Nanobody changes at the Holliday junction resolvase site

The site on Holliday junction resolvase asks a binder to solve two chemical problems at once. One part is greasy: loop residues Y6, F10 and F11, with I72, A75 and I85 nearby. The other is charged: the strand from R107 to E113 carries R107, K109 and R111, while D70, D74 and D78 put acid on and beside a helix. A binder has to cover the first part with nonpolar surface and answer the second with opposite charge.

The binder is a nanobody, and residue numbers simply count along each chain shown. Every structure and outcome below is calculated, not measured, so each effect on binding is a prediction.

Target sequence: MDRKNYDGPFFDDCIKVEVIFYMKAPKTLSKEPTQRSKDKTIQIYQNFVRELIWHAKKPDIDNLIKAVFDSISDAGYDRIQKSGIVWSDDNIVCDLRAKKKYSQNPRIKVRIEEIDR

Starting nanobody: QVKLEESGGGLVQAGGSLRLSCAASERFTSRAYFAWFRQAPGAEREFVAVISWRGGRTYYADSVKGRFTISRDNAKVTVYLQMNNLKREDTAVYFCAVFIIKRRRVVLEVDIYWGQGTQVTVSS

Co-folded model of the target and the binder:
Amino acid sequence: MDRKNYDGPFFDDCIKVEVIFYMKAPKTLSKEPTQRSKDKTIQIYQNFVRELIWHAKKPDIDNLIKAVFDSISDAGYDRIQKSGIVWSDDNIVCDLRAKKKYSQNPRIKVRIEEIDR
Amino acid sequence: QVKLEESGGGLVQAGGSLRLSCAASERFTSRAYFAWFRQAPGAEREFVAVISWRGGRTYYADSVKGRFTISRDNAKVTVYLQMNNLKREDTAVYFCAVFIIKRRRVVLEVDIYWGQGTQVTVSS
């Protein structure tokens, strides 16, 4: 028997999902301060490095949510088992929190957990 | 942290072939799935193919089944997309993505990284 790895969806019942979109920052935010920089400039940069600065620009977060949910649902969908890599269908997402932030390491982080009934 | 670099795109005549590569900057200790997506001008991003890194299991979109083959190089952290019998409809920017999956008892964490994309243009 050489079946290894994932054999079906990780989740097939109600889940809560937190998604953080870590977006690339403009140079005005990502430029390192110098010794001559004002204290407020240094503090803003430190907050940026800690991924604490909110992204309040395009693209819209609802469009990003749709794109990431489609990507997760489409990747590896097995019609026989009715399962994708992570969940059987995104209709089981019953609780969703989403954030957009600037980061030095652009990525999408998804945390998923079953909801107790 | 994880960087993906696509290569191998270009201009090709209809009926031709092209091989895309996606190299990852580091090895994974967690379960990983590599996927190709594509986006034509004015269209939504579309799933193309996925391969599980450890098991090598593959899935394809219906529009590319039988023409495209996803594969991996176990010695390198590199995934390939062999595209045969290319059609005008295959013209798009092709993006590599990796889904890195960690299970911690009742919680699943997925980190998703995308490459910058590589252009594939199929001429008539």
């Amino acid at each position: 028997m050489d079946r290894k790895n994932y054999d079906g969806p990780f989740f097939d019942d109600c889940i809560k999902v937190e998604v953080i979109f870590y977006m690339k920052a403009p140079k005005t935010l990502s430029k390192e301060p110098t010794q001559r920089s004002k204290d407020k400039t240094i503090q803003i940069y430190q907050n940026f490095v800690r991924e604490l600065i909110w992204h309040a620009k395009k693209p819209d977060i609802d469009n990003l949510i749709k794109a990431v949910f489609d990507s997760i649902s489409d990747a590896g969908y097995d019609r026989i088992q009715k399962s994708g890599i992570v969940w059987s269908d995104d209709n089981i997402v019953c609780d969703l929190r989403a954030k957009k932030k600037y980061s030095q390491n652009p990525r999408i982080k998804v945390r998923i957990e079953e909801i107790d009934r | 942290q994880v960087k993906l670099e696509e290569s191998g795109g270009g201009l090709v005549q209809a009926g031709g072939s092209l091989r895309l590569s996606c190299a990852a900057s580091e090895r994974f200790t967690s379960r990983a799935y590599f996927a190709w997506f594509r986006q034509a001008p004015g269209a939504e991003r579309e799933f193309v193919a996925v391969i599980s890194w450890r098991g090598g299991r593959t899935y394809y979109a219906d529009s590319v089944k039988g023409r495209f083959t996803i594969s991996r190089d176990n010695a390198k952290v590199t995934v390939y997309l062999q595209m045969n019998n290319l059609k005008r409809e295959d013209t798009a920017v092709y993006f590599c993505a990796v889904f890195i999956i960690k299970r911690r008892r009742v919680v699943l964490e997925v980190d998703i990284y995308w490459g910058q994309g590589t252009q594939v243009t199929v001429s008539s």

In the starting model, the binder's CDR3 does much of the work. Its E109 and D111 form salt bridges with target R111 and K109, and L108, V110 and I112 make backbone hydrogen bonds along the target strand. Binder F99 and I112 cover target I72. CDR1 and CDR2 reach the loops: Y33 lies against target I85, Y59 against G76 to D78, and R57 pairs with D78. This design is the first baseline.

1. Candidate R103S replaces a long basic side chain in CDR3 with a small polar one. Predicted binding is strongly reduced. In the baseline, R103 has no lasting contact with the target, and S103 cannot be placed reliably. The contacts therefore do not explain the drop, and the baseline stays.

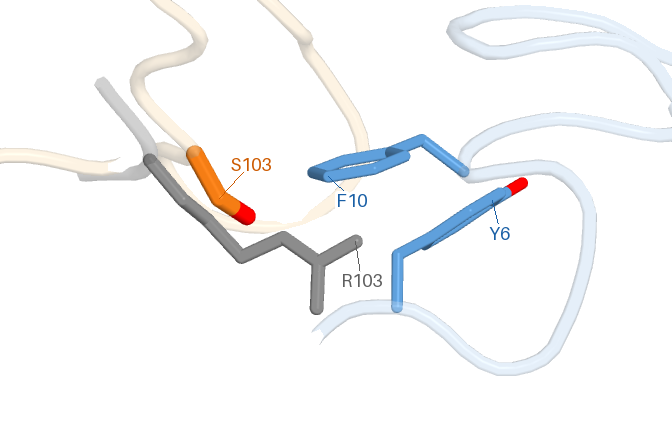
R103S, with the new side chain laid onto the earlier pose, near target Y6 and F10. In every panel, a dashed line is a polar contact in that particular model; the description keeps to bonds found in a majority of the models.

2. Candidate Y33N swaps an aromatic residue in CDR1 for a small polar amide. The result is a large reduction in predicted binding. Y33 rests against target I85 in the baseline, but the model gives no trustworthy position for N33. An amide is probably a poor partner for nonpolar I85. The baseline is kept.

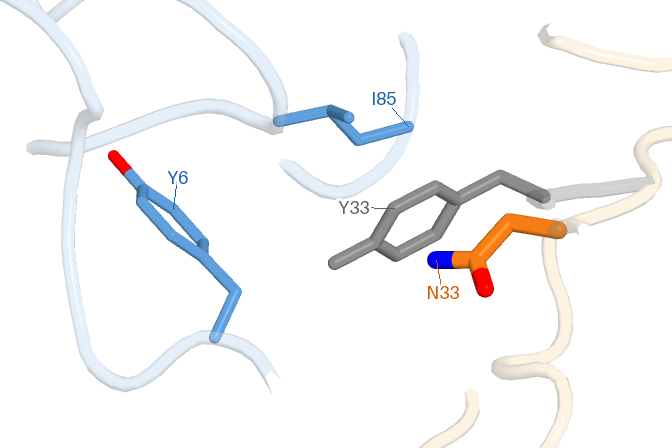
Y33N, with the new side chain laid onto the earlier pose, near target Y6 and I85.

3. Candidate Y33M puts a flexible, nonpolar side chain at the same CDR1 position. Again, predicted binding is strongly reduced. M33 gives up Y33's contact with target I85 and touches G76 instead. Leaving I85 uncovered may be part of the cost, even though methionine is itself nonpolar. The baseline does not move.

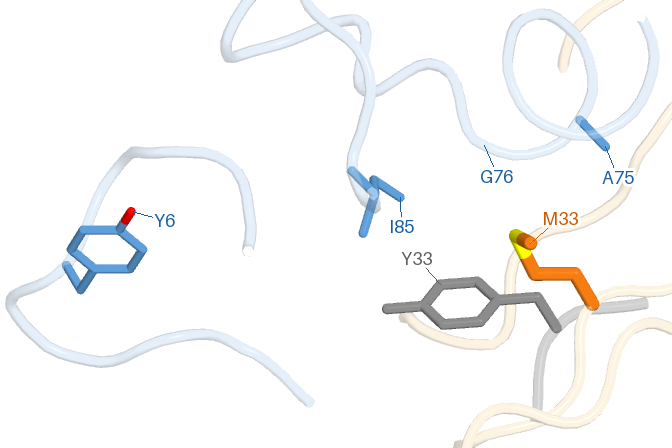
Y33M, with target Y6, A75, G76 and I85.

4. Candidate Y59F removes only the hydroxyl from a CDR2 tyrosine. Predicted binding is essentially unchanged. Y59 lies along target G76, Y77 and D78, whereas F59 sits against R79. Elsewhere, binder R31 gains a salt bridge with target D7, and E109 gains one with K109. The ring is retained, which may be why the change is tolerated. The baseline remains as it was.

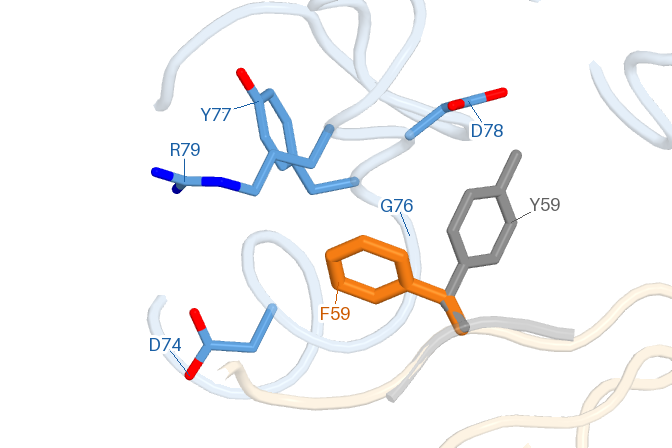
Y59F, with target D74, G76, Y77, D78 and R79.

5. Candidate Y59T trims the same CDR2 residue to a small side chain. Here predicted binding is reduced, though less severely than for the Y33 changes. T59 loses the contacts with target G76, Y77 and D78, and binder I112 no longer touches I72. R31 does gain a salt bridge with target D7. Threonine's smaller size likely leaves part of the loop uncovered. The change is not adopted.

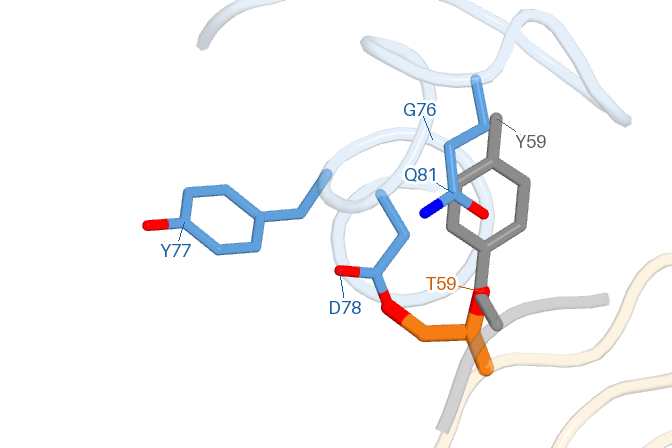
Y59T, with target G76, Y77, D78 and Q81.

6. Candidate L108M, V110Q changes two CDR3 residues that run beside the target strand. Predicted binding falls sharply. In the baseline, L108 covers target F11, V86 and I112, and both residues make backbone hydrogen bonds, L108 with target I112 and V110 with target V110. Neither new residue has a dependable placement. The polar glutamine may suit this strand poorly, but the pair cannot be separated. The baseline holds.

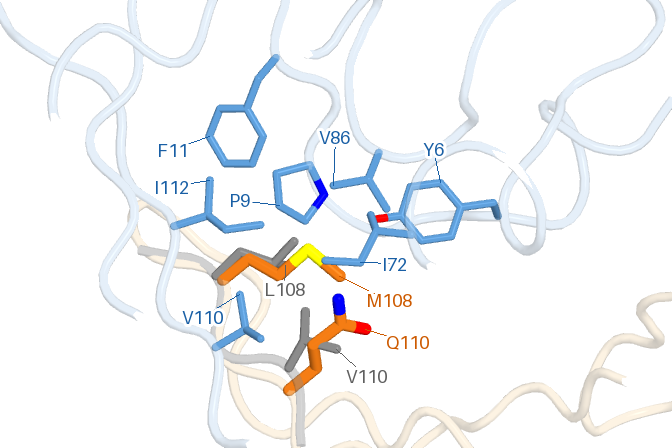
L108M and V110Q, with target Y6, P9, F11, I72, V86, V110 and I112.

7. Candidate V110F, Y113A enlarges one CDR3 residue and cuts another down to a methyl group. Predicted binding is strongly reduced. V110 had its backbone hydrogen bond with target V110, and Y113 lay against target R107; the model is unsure where either replacement goes. Alanine is too small to replace tyrosine's surface, which may contribute, but the two effects remain tangled. The baseline is retained.

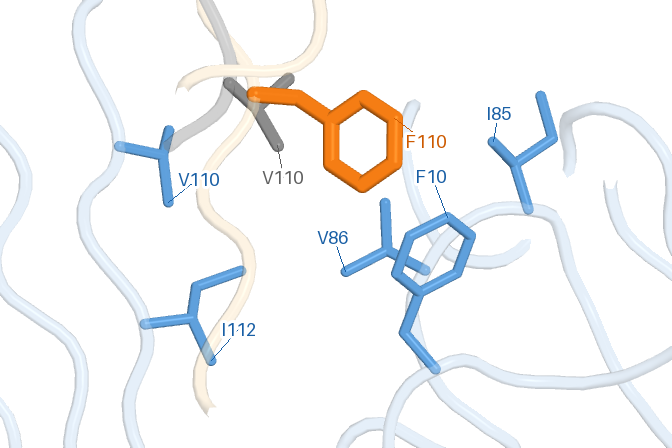
V110F, with the new side chain laid onto the earlier pose, near target F10, I85, V86, V110 and I112.

8. Candidate S52D introduces an acid in CDR2. Predicted binding is improved, and S52D becomes part of the new baseline. S52 had no settled contact, while D52 sits near target D7, a like charge that should be unhelpful. At the other end of the interface, binder E109 now also lies against target R111, and Y113 gains a hydrogen bond to N105. Those gains may help, but the contacts at position 52 do not explain the result.

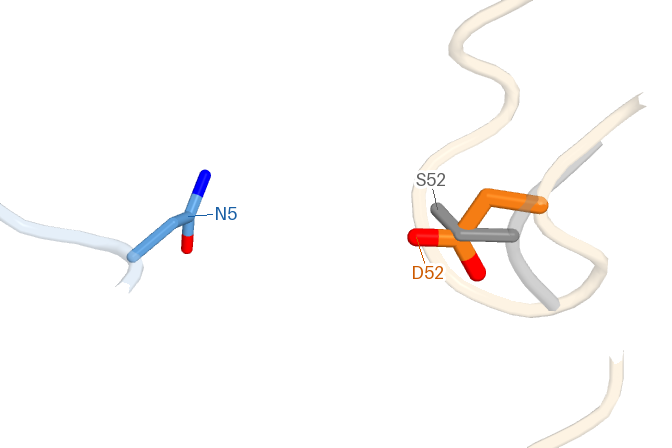
S52D, with target N5.

9. Candidate K102E reverses a charge in CDR3. Predicted binding is unchanged. Neither K102 nor E102 keeps any contact with the target, so the charge is probably too remote to matter much. The S52D baseline continues.

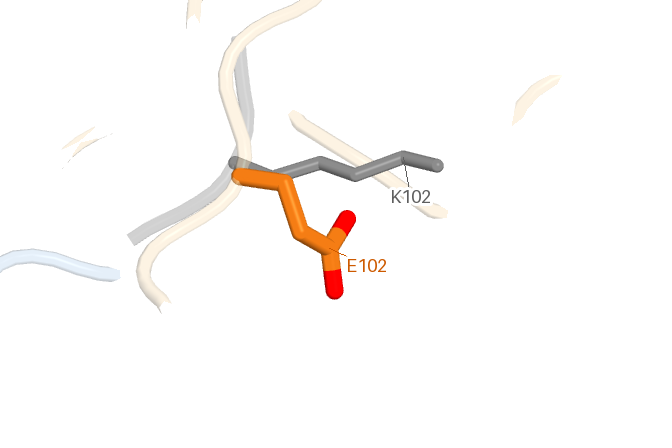
K102E, with no target residue close enough to be drawn.

10. Candidate R31L, Y33S alters two CDR1 residues together. Predicted binding is strongly reduced. In this baseline, R31 forms a salt bridge with target D7, while Y33 lies against G84 and I85 and its side chain hydrogen-bonds to the backbone of G84. L31 and S33 keep none of this, and binder D111 also loses its salt bridge with K109. Leucine cannot answer D7's charge, a plausible part of the loss, but the shares are unknown. The baseline is unaltered.

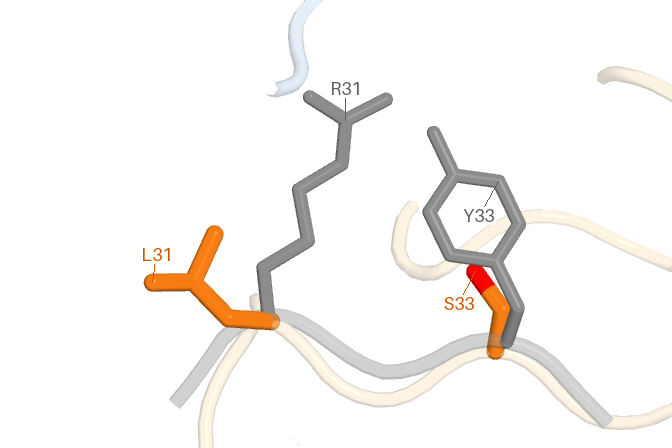
R31L and Y33S, with the old binder laid onto the new pose and no target residue close enough to be drawn.

11. Candidate L108T replaces a nonpolar CDR3 side chain with a smaller, partly polar one. Predicted binding is improved, so L108T joins S52D in the baseline. T108 still touches target F11 and keeps the backbone hydrogen bond with I112, but drops the side-chain contact there. Elsewhere, R57 gains a salt bridge with target D7, while F99 loses A75 and V107 loses E113. With contacts both won and lost, the cause is unclear; leucine's bulk is evidently not required by the model.

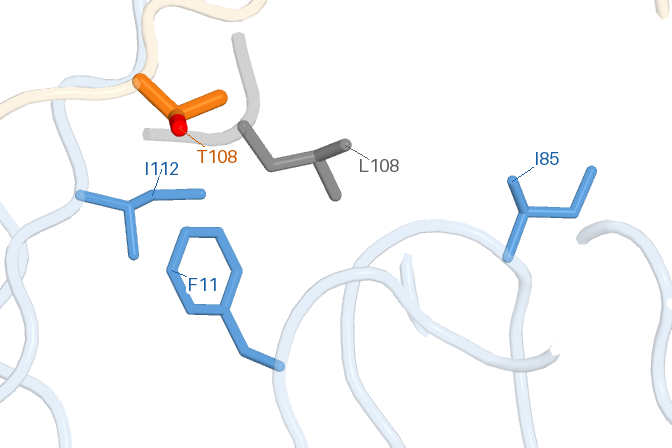
L108T, with target F11, I85 and I112.

12. Candidate T58I, Y113D combines a CDR2 change with one near the end of CDR3. Predicted binding drops by a large margin. Position 58 has no lasting contact before or after. Y113, by contrast, hydrogen-bonds to target N105 and lies against R107, and D113 does neither. Aspartate might be expected to attract R107, but it is smaller than tyrosine and may not reach. Since both changes came together, the blame is unassigned. The baseline stands.

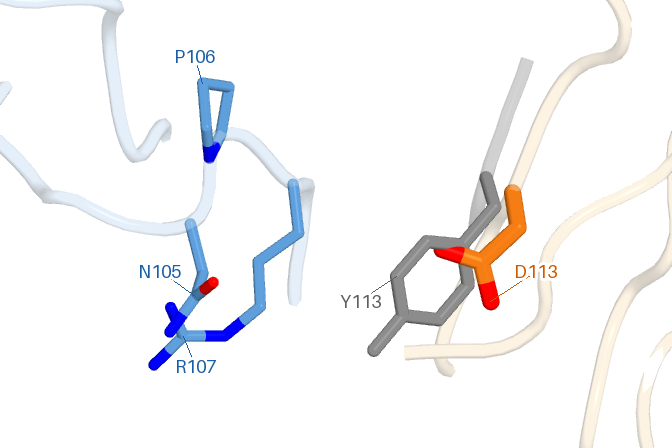
Y113D, with target N105, P106 and R107.

13. Candidate Y113N tests position 113 alone, with a small amide. Predicted binding is strongly reduced. N113 loses the hydrogen bond to target N105 and only grazes P106 and R107. Binder E109 and D111 also lose their salt bridges with K109. Asparagine is polar but lacks tyrosine's size and ring, which probably weakens its hold here. The baseline is not replaced.

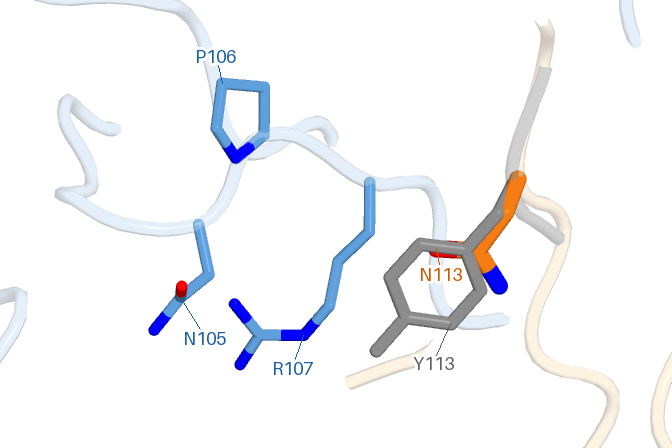
Y113N, with target N105, P106 and R107.

14. Candidate Y59E puts an acid in place of the CDR2 tyrosine. Predicted binding is unchanged. Y59 touches target G76 in this baseline; E59 instead forms a salt bridge with R79 and hydrogen-bonds through its side chain to R79's backbone, but also sits near the like charge of D78. Attraction and repulsion may roughly offset each other. The baseline, with S52D and L108T, carries on.

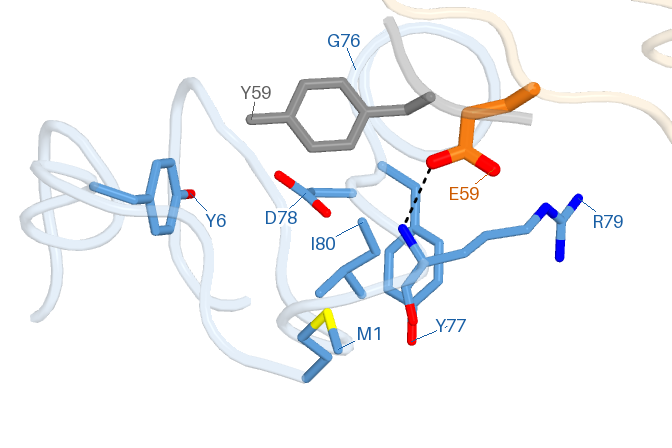
Y59E, with target M1, Y6, G76, Y77, D78, R79 and I80.

15. Candidate Y33A, Y59T shrinks one residue in CDR1 and one in CDR2. Predicted binding is unchanged. A33 loses the contact with target I85, but binder W53 now covers it, and T59 still touches G76. R57 loses its salt bridge with D7, while F99 regains A75. The large W53 side chain may compensate for the lost tyrosine. The baseline is left alone.

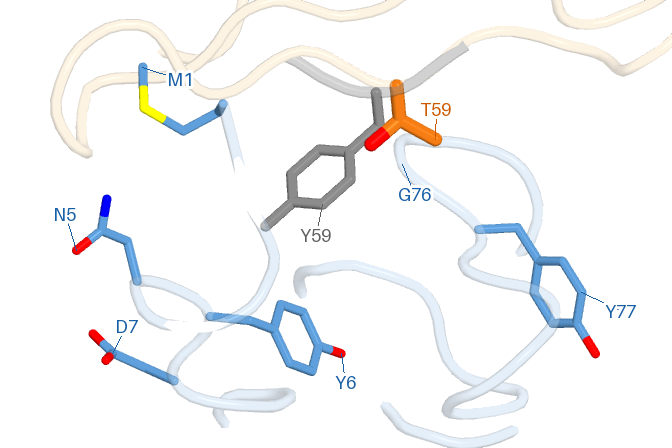
Y59T, with target M1, N5, Y6, D7, G76 and Y77.

16. Candidate Y33F, R57W makes one CDR1 residue less polar and turns a basic CDR2 residue into a large aromatic one. Predicted binding is improved, and both changes enter the baseline beside S52D and L108T. F33 covers target Y6, F10 and I85, where Y33 reached only I85. W57 gives up R57's salt bridge with D7 and its contacts with N5 to lie against Y6 and I85. More nonpolar, aromatic surface probably suits these loops, but the gain cannot be divided between the two.

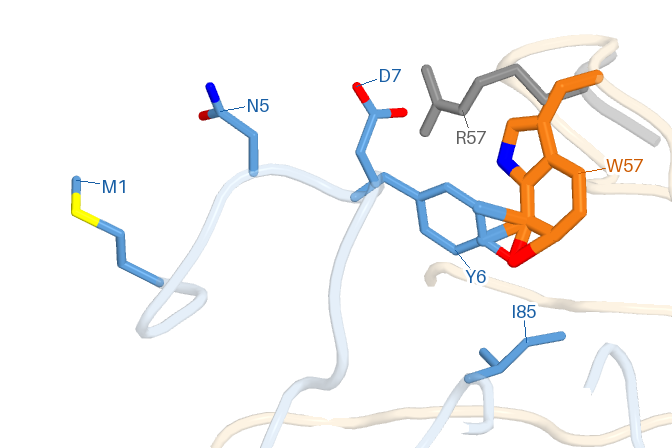
R57W, with target M1, N5, Y6, D7 and I85.

17. Candidate F33W, Y113L enlarges the CDR1 aromatic and removes the one near the end of CDR3. Predicted binding is strongly reduced. W33 keeps target Y6 but trades F10 and I85 for G8. L113 keeps R107 but loses N105, including the hydrogen bond, which a leucine side chain cannot make. Y113N has already shown a large loss from position 113 alone, yet F33W may add to this one. The baseline persists.

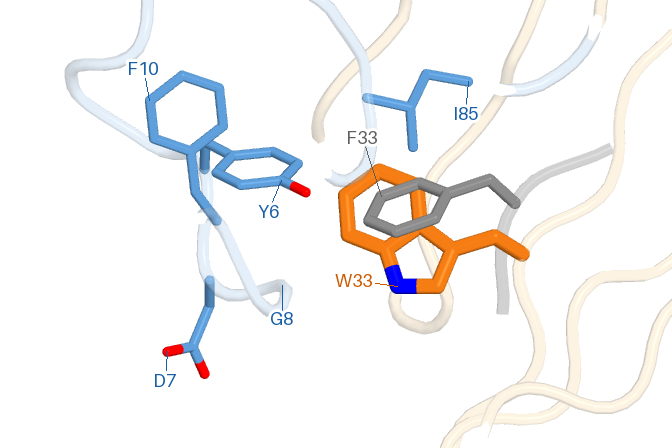
F33W, with target Y6, D7, G8, F10 and I85.

18. Candidate R103H, Y113W changes two CDR3 residues. Predicted binding is strongly reduced. R103 only brushes target F10 and F11, and H103 only P9. W113 keeps the hydrogen bond to N105 and the contact with R107, so local contacts explain little. Binder F37, F47 and W57 each lose a contact elsewhere, with A75, G76 and Y6 respectively. The two changes cannot be told apart, and the baseline is unchanged.

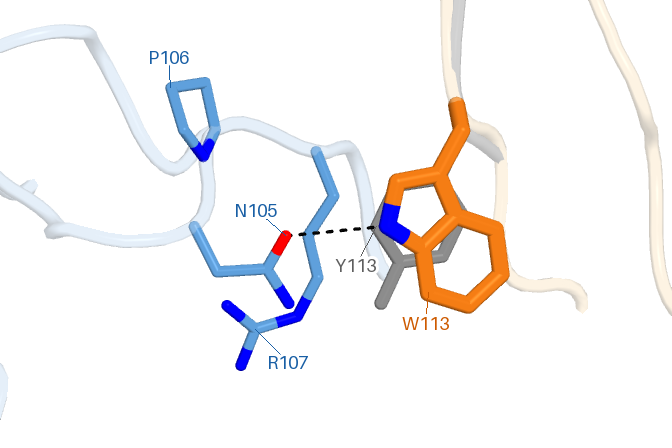
Y113W, with target N105, P106 and R107.

The best design overall is therefore the baseline set by Y33F, R57W, carrying S52D, L108T, Y33F and R57W. Its predicted binding is far better than the starting nanobody's, and its modelled interface is confident.

Final nanobody: QVKLEESGGGLVQAGGSLRLSCAASERFTSRAFFAWFRQAPGAEREFVAVIDWRGGWTYYADSVKGRFTISRDNAKVTVYLQMNNLKREDTAVYFCAVFIIKRRRVVTEVDIYWGQGTQVTVSS

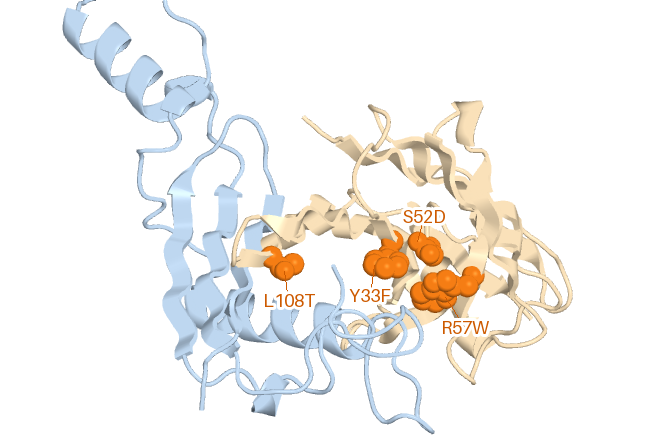
The whole final complex, target in pale blue and binder in pale orange, with the changed side chains S52D, L108T, Y33F and R57W as orange spheres.

What this target wants from a binder

The predictions favor aromatic, nonpolar side chains against target Y6, F10 and I85. F33 and W57 supply them in the best design, though they were only tried together. At position 33, asparagine and methionine fail alone, but alanine is tolerated alongside Y59T, so an aromatic there is favored, not proven essential.

Y113 is the clearest residue to keep. Asparagine alone costs a great deal, and alanine, aspartate, leucine and tryptophan all appear in strongly reduced pairs. Its contacts with target N105 and R107 seem to call for size and polarity together. R103 also deserves caution: serine alone is costly, for reasons the contacts do not show.

Along the target strand, acidic E109 and D111 suit K109 and R111, and nonpolar F99 and I112 suit I72, though none of these was varied. Position 108 does well with threonine while its backbone hydrogen bond remains. Position 110 was changed only in pairs, so its needs are unresolved.

Position 59 is more forgiving: phenylalanine and glutamate are neutral, while threonine's effect depends on the baseline. Position 102 tolerates a reversed charge. D52 is favored despite its unexplained benefit. What the predictions advise against is shrinking Y113, replacing R103 without testing it alone, and assuming that every lost contact, or every lost salt bridge, must weaken binding.